# Substitutions in a nanobody directed at an HMA domain-containing protein

The target was an HMA domain-containing protein from Kiritimatiellota.

Target sequence, possibly a single domain of the protein: MKKQLLYSIFLVAALLSAACHRNDIRTETFQIEQLRSDEGVQLIAKALKTLPGIQEIRPNLETHTLTVVFNGRMLYLKNIEYTIVHAGFSLPYWPAPDEAKASLPEELQ

Starting nanobody (VHH), numbered sequentially along the chain: QVQLVESGGGLVQAEGSLRLSCLVSGDSDNFIMMGWYRQAPGKQREFVARILSDGDIKYADSVRGRFTISKDNSKKTLYLQMGSLQPEDTAVYYCRLLVLRDYWGQGTQVTVSS

Predicted starting complex, target first:
Amino acid sequence: MKKQLLYSIFLVAALLSAACHRNDIRTETFQIEQLRSDEGVQLIAKALKTLPGIQEIRPNLETHTLTVVFNGRMLYLKNIEYTIVHAGFSLPYWPAPDEAKASLPEELQ
Amino acid sequence: QVQLVESGGGLVQAEGSLRLSCLVSGDSDNFIMMGWYRQAPGKQREFVARILSDGDIKYADSVRGRFTISKDNSKKTLYLQMGSLQPEDTAVYYCRLLVLRDYWGQGTQVTVSS
Repeated sequence: MKKQLLYSIFLVAALLSAACHRNDIRTETFQIEQLRSDEGVQLIAKALKTLPGIQEIRPNLETHTLTVVFNGRMLYLKNIEYTIVHAGFSLPYWPAPDEAKASLPEELQ
Repeated sequence: QVQLVESGGGLVQAEGSLRLSCLVSGDSDNFIMMGWYRQAPGKQREFVARILSDGDIKYADSVRGRFTISKDNSKKTLYLQMGSLQPEDTAVYYCRLLVLRDYWGQGTQVTVSS
């Protein structure tokens, strides 16, 4: 009985430890109307490569969206948004500063 | 790290065909873009074709209908099937892989004689 209880507690602790140590992988999709060309893809990827924990970037030029897969233990959503915006790409709820937007090729402004 | 090795170039007569291959070694599972570019003597490097990670394919107007880009994930190989070749297609053809870092191959020469 005491042995069986110890095994049960250990198994639960092991399962909880595994859950605590799992990567917190998150997926977020951003509407970016300026994401209209392959040059835009290259520029936004260049900006995001400075961030830790990004796993995957999936652009869609038909819908003007960017899907980002990232480790939430290493990176907050707001860090991604800040980086996008300060690279000159406006979000619907966060317009890019004029200076950042001016740094982009004219067709992406 | 990632390495790109192009092959399949060479000398071919006009209206002929060639298939370029780009073997990708290293971690490319999360690519953003794969593509082909070319540079003719005395000209700037120009876009030929690319595949986005969502599967969208784009061609330069000068090659649309004659060239086909494809990939084989099991062989980790990007292809460019080139048909109806003309002397103006003469160039060094480069493979490109964009993950979070941008990688380029060394290039493969394609020469088309009249």

All structures and binding outcomes described here are predictions from modelled interfaces, and none was measured.

## R50Y

R50Y, in CDR2 of the nanobody, greatly weakened predicted affinity relative to the template (the best design so far, here the starting sequence). R50 had rested against the target's helical residue D38 and formed a salt bridge with it. Tyrosine has no positive charge to offer the carboxylate, which may explain why the variant could not be placed reliably on the target.

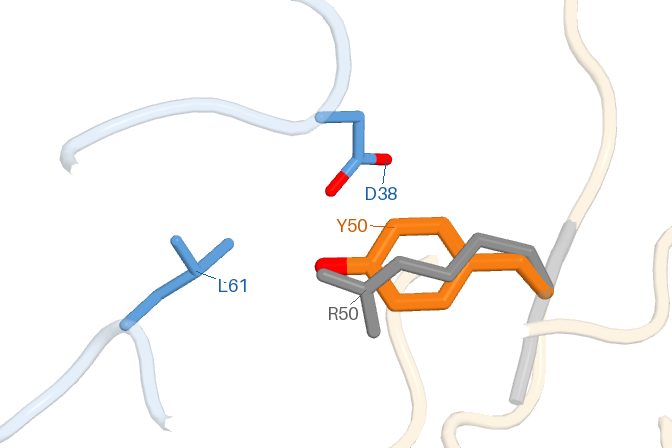
R50Y laid onto the template's pose near target D38 and L61, with the old side chain in gray, the new one in orange and target residues in blue. These views use one predicted model apiece and draw its polar contacts as dashes; only those that persist from model to model count as bonds in the text.

## N30Q

All told, the N30Q variant was predicted to bind about as well as the template, which was retained. N30, in CDR1, lay against E56 on a target strand, and glutamine did the same. The extra methylene group apparently mattered little while the side chain remained a neutral amide.

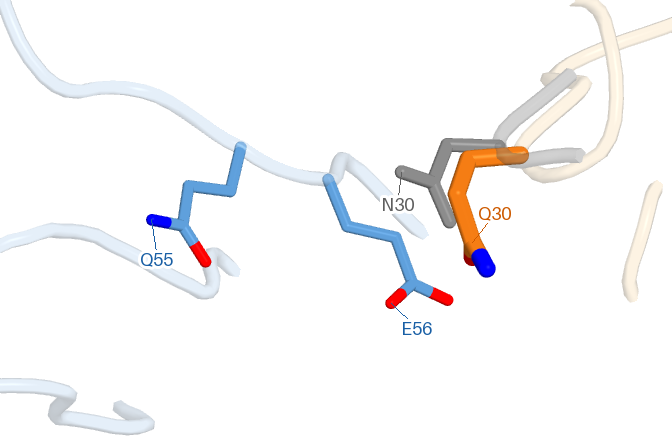
N30Q beside target Q55 and E56.

## R50G

According to the model, R50G severely impaired recognition of the target. Glycine removed the whole side chain that had paired with target D38, and no dependable binding mode emerged. Since an aromatic ring had also fared badly here, the likely common cause was loss of the arginine's charge and reach.

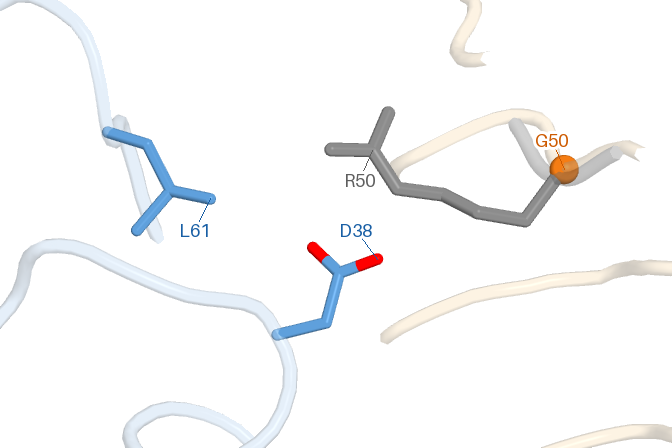
R50G superimposed on the template's pose, with target D38 and L61.

## F31L

In the presence of F31L, predicted binding was diminished. The CDR1 phenylalanine had only grazed target I57, yet with leucine the position of the nanobody became uncertain. So marginal a contact hardly explained the loss, and the ring may instead have helped to shape its own loop.

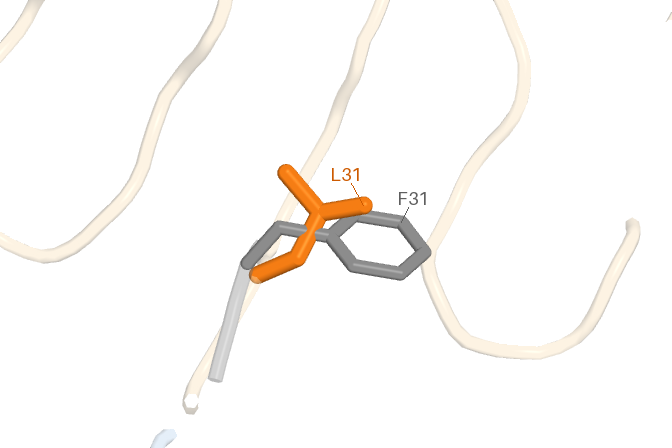
F31L, with no target residue near enough to be drawn.

## K58N

K58N, in CDR2, sharply lowered predicted affinity. The lysine had made only a glancing contact with target D38, but the asparagine variant yielded no trustworthy complex. Electrostatic attraction does not require tight packing, so K58 may have reinforced R50 by holding a second positive charge near the aspartate.

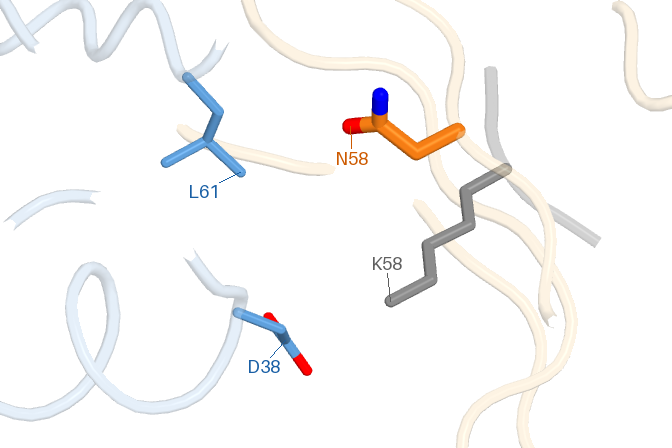
K58N with target D38 and L61.

## L52N

The L52N variant was modelled as binding much more weakly. L52, in CDR2, had packed against L61 in a target loop, forming a hydrophobic pair. With asparagine, the nanobody had no well-defined placement. A polar amide is costly to strip of water and was probably a poor partner for the target's leucine.

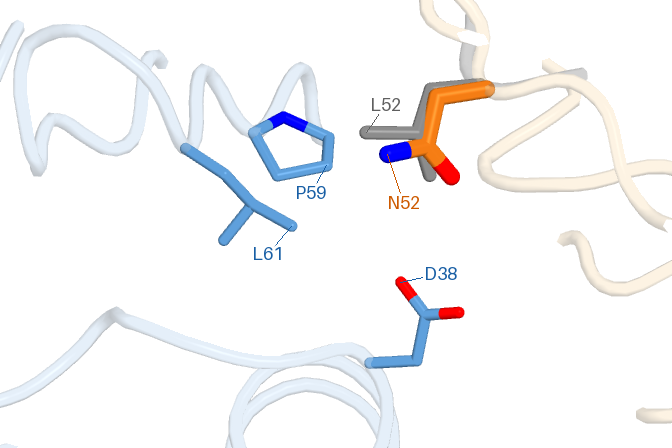
L52N among target D38, P59 and L61.

## V99L

In the model, V99L enhanced recognition of the target, and this variant became the template. Neither valine nor leucine at this CDR3 position touched the target consistently, so the contacts did not account for the gain. An indirect effect on the loop was plausible, since the nanobody residues on either side, L98 and L100, both lay against the target.

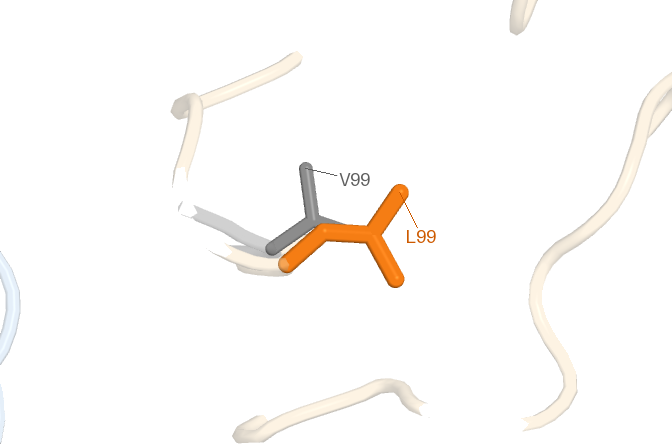
V99L, with no target residue within drawing distance.

## I32M

With I32M added to the V99L template, computed binding fell steeply. I32, in CDR1, had sat against I57 and P59 on the target strand, whereas the methionine variant could not be docked with confidence. Both side chains are hydrophobic, which suggested that this site depended on the compact, branched shape of isoleucine.

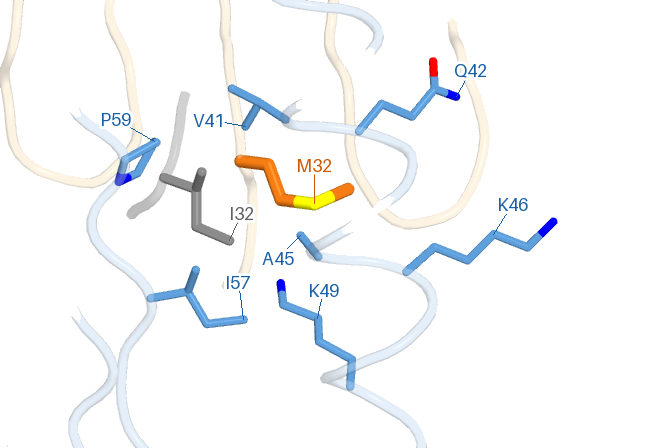
I32M with target I57 and P59 and the helical residues V41, Q42, A45, K46 and K49.

## F31Y

F31Y weakened predicted affinity. The faint contact between nanobody F31 and target I57 gave way to a tyrosine with no persistent target contact. Retaining an aromatic ring was therefore insufficient. Together with F31L, this hinted that the CDR1 loop suited phenylalanine's particular shape and lack of polarity, although the interface contacts could not establish why.

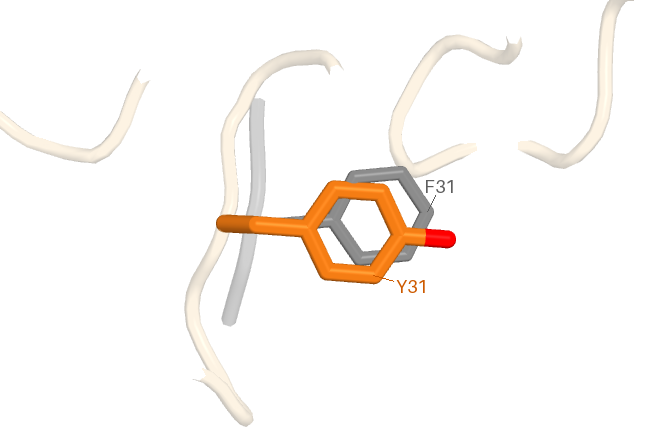
F31Y, with no target residue close enough to appear.

## N30D

The N30D variant was expected to bind far more weakly than the template. Asparagine had lain against target E56, and with aspartate the model found no convincing arrangement of the two proteins. The substitution barely altered size but introduced a negative charge beside a glutamate. Repulsion was the likeliest explanation, consistent with the tolerance of neutral glutamine.

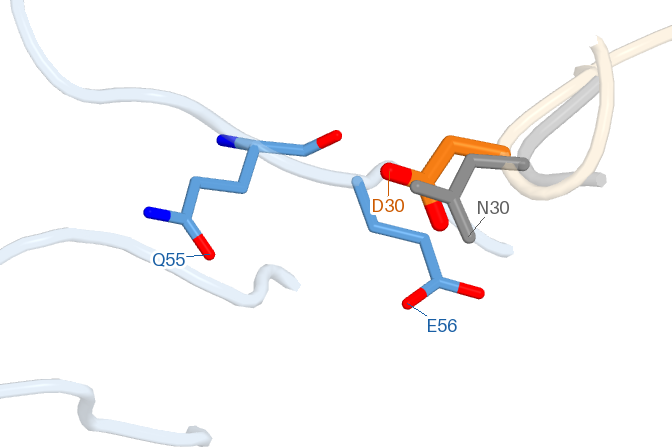
N30D overlaid on the template's pose, next to target Q55 and E56.

## R96Y

R96Y improved modelled recognition and was carried forward, making V99L/R96Y the template. R96, at the base of CDR3, had formed a hydrogen bond to Q42 on the target helix, and tyrosine bonded to the same residue. The unchanged pairing did not itself explain the gain. A more rigid side chain may have presented its polar group at a lower cost in flexibility, and the neutral glutamine required no countercharge.

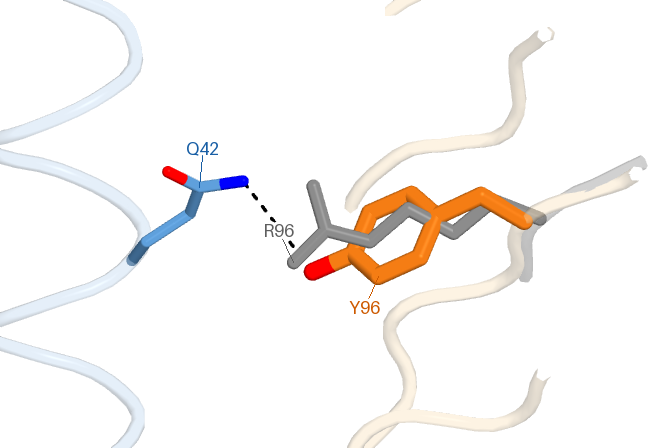
R96Y beside target Q42.

## L100F

With L100F, binding appeared diminished in the model. L100, in CDR3, had nestled against target I54 and I57, whereas phenylalanine lay against the helical residue K49 instead. Nanobody N30 gained a hydrogen bond to the backbone of target Q55, but this did not compensate. The ring was probably too bulky or too flat for the aliphatic patch that leucine had occupied.

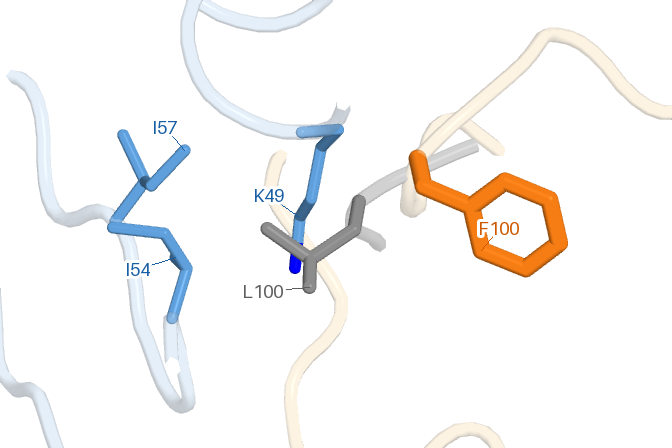
L100F with target K49, I54 and I57.

## Y96N

Y96N reduced predicted affinity. The tyrosine's hydrogen bond to target Q42 was lost, and asparagine made no lasting target contact, although M33 in the nanobody's CDR1 now packed against Q42. Asparagine can form hydrogen bonds, but it was presumably too short to cross the gap that arginine and tyrosine had both spanned.

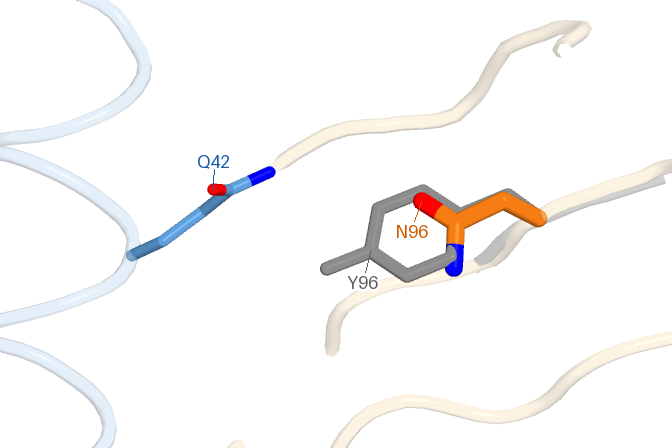
Y96N near target Q42.

## N30R

Overall, the N30R variant was predicted to bind much like the template and was not adopted. Arginine kept the contact with target E56 and extended it to Q55, but no salt bridge appeared. This position thus seemed to accept neutral or positive polar side chains of varied length, with no evident reward for a charge opposite to that of E56.

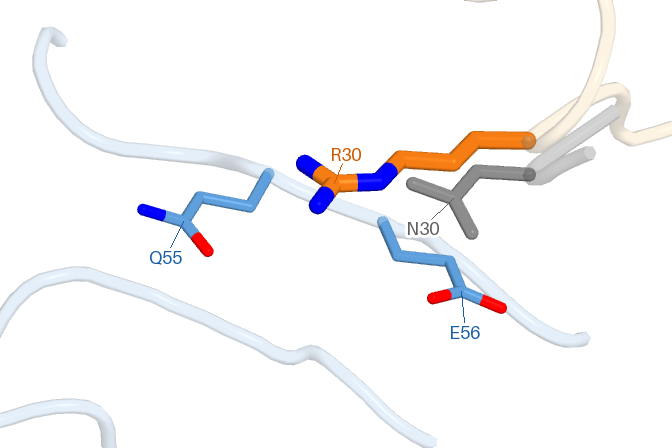
N30R alongside target Q55 and E56.

## L98Y

L98Y, in CDR3, strongly impaired recognition in the model. Leucine had packed against target Q42, and the tyrosine variant settled into no reliable orientation. The larger, stiffer side chain may have crowded the face of the helix, leaving too little room for the remaining contacts to form.

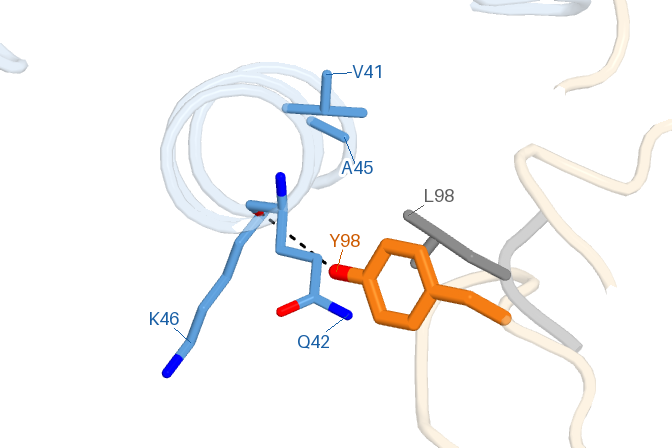
L98Y with target V41, Q42, A45 and K46.

## D54T

In the presence of D54T, predicted binding was essentially unaffected, and the template stood. Nanobody D54, in CDR2, had only brushed target P59 and N60, while threonine packed against N60. The hydrogen bond from nanobody N30 to the backbone of target Q55 also appeared. Neither these contacts nor removal of the negative charge brought a clear net benefit.

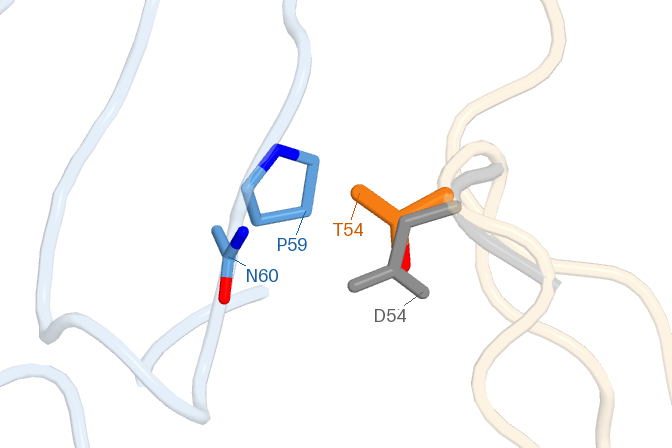
D54T next to target P59 and N60.

## Y96I

Y96I caused a large loss of predicted affinity. Isoleucine could not reproduce the tyrosine's hydrogen bond to target Q42 and had no stable contact with the target. It lacked both reach and a polar group, which may explain why the loss exceeded that with asparagine. Of the residues examined here, the two that bonded to Q42 were the more favorable.

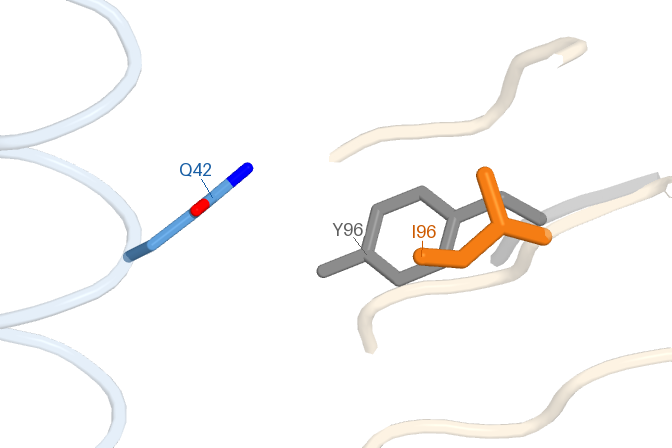
Y96I near target Q42.

## D54N

The D54N variant was predicted to bind more strongly and became the template. Like aspartate, asparagine only skimmed target P59 and N60, while nanobody N30 gained the hydrogen bond to the backbone of target Q55. That bond and the loss of charge had both accompanied D54T without benefit, so neither was a sufficient explanation. Asparagine may have combined neutrality with an aspartate-like shape that suited the CDR2 turn.

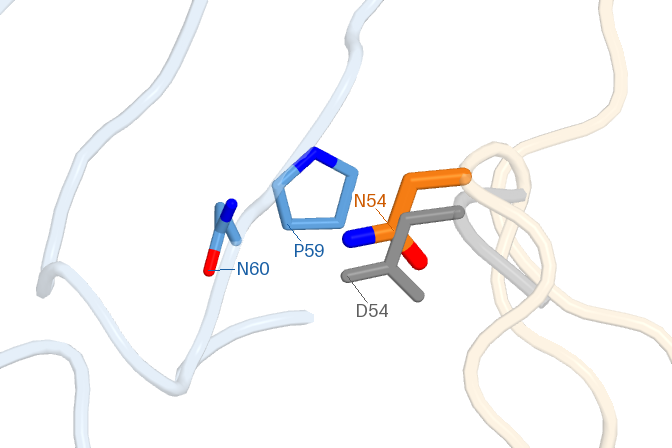
D54N next to target P59 and N60.

## R50Q

According to the model, R50Q greatly impaired recognition relative to the V99L/R96Y/D54N template. Glutamine is polar and fairly long, but it could not replace the arginine's salt bridge to target D38, and no credible complex was obtained. Three chemically different neutral replacements had now given the same result, supporting the inference that this charge pair anchored the interface.

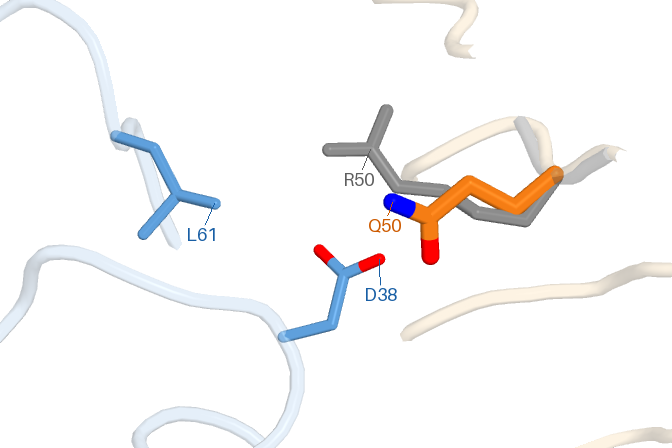
R50Q placed on the template's pose, with target D38 and L61.

## The final design and the target's preferences

The best design overall was V99L/R96Y/D54N, which was predicted to bind far more strongly than the starting nanobody and had a confidently modelled interface.

Final sequence: QVQLVESGGGLVQAEGSLRLSCLVSGDSDNFIMMGWYRQAPGKQREFVARILSNGDIKYADSVRGRFTISKDNSKKTLYLQMGSLQPEDTAVYYCYLLLLRDYWGQGTQVTVSS

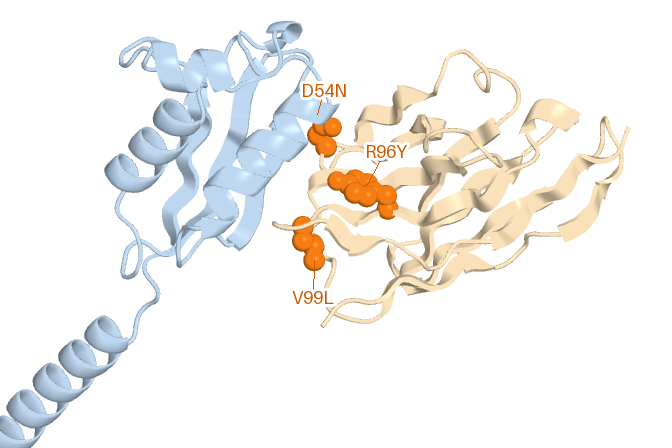
The whole final complex, with the target in pale blue, the nanobody in pale orange and the side chains that differ from the start as orange spheres.

Along the target helix, the predictions favored arginine at nanobody position 50 to pair with D38, with K58 retained nearby. Nanobody M33 covered target D38 and V41, although it was never varied. Target Q42 was best served by a long hydrogen-bonding side chain at position 96, with tyrosine preferred to arginine, and by leucine at position 98, which in the final design also lay against target A45.

The rest of the interface favored aliphatic side chains of closely matched shape: nanobody I32 against target I57 and P59, L52 against target L61, and L100 against target K49, I54 and I57. Position 30 accepted neutral or positive polar residues beside target E56. At or beyond the margins of the interface, the model preferred F31, N54 and L99 in the nanobody, for reasons the contacts left unresolved.

The predictions argued against neutral replacements for nanobody R50 or K58, an acidic residue at 30, methionine at 32, a polar residue at 52, short side chains at 96, and aromatic rings at 98 or 100. Nanobody D56 remained close to the similarly charged target E62, a possible source of repulsion that was not tested. Overall, the favored binder offered positive charge to target D38, a hydrogen bond to Q42, and snug aliphatic packing across the adjoining strand and loops.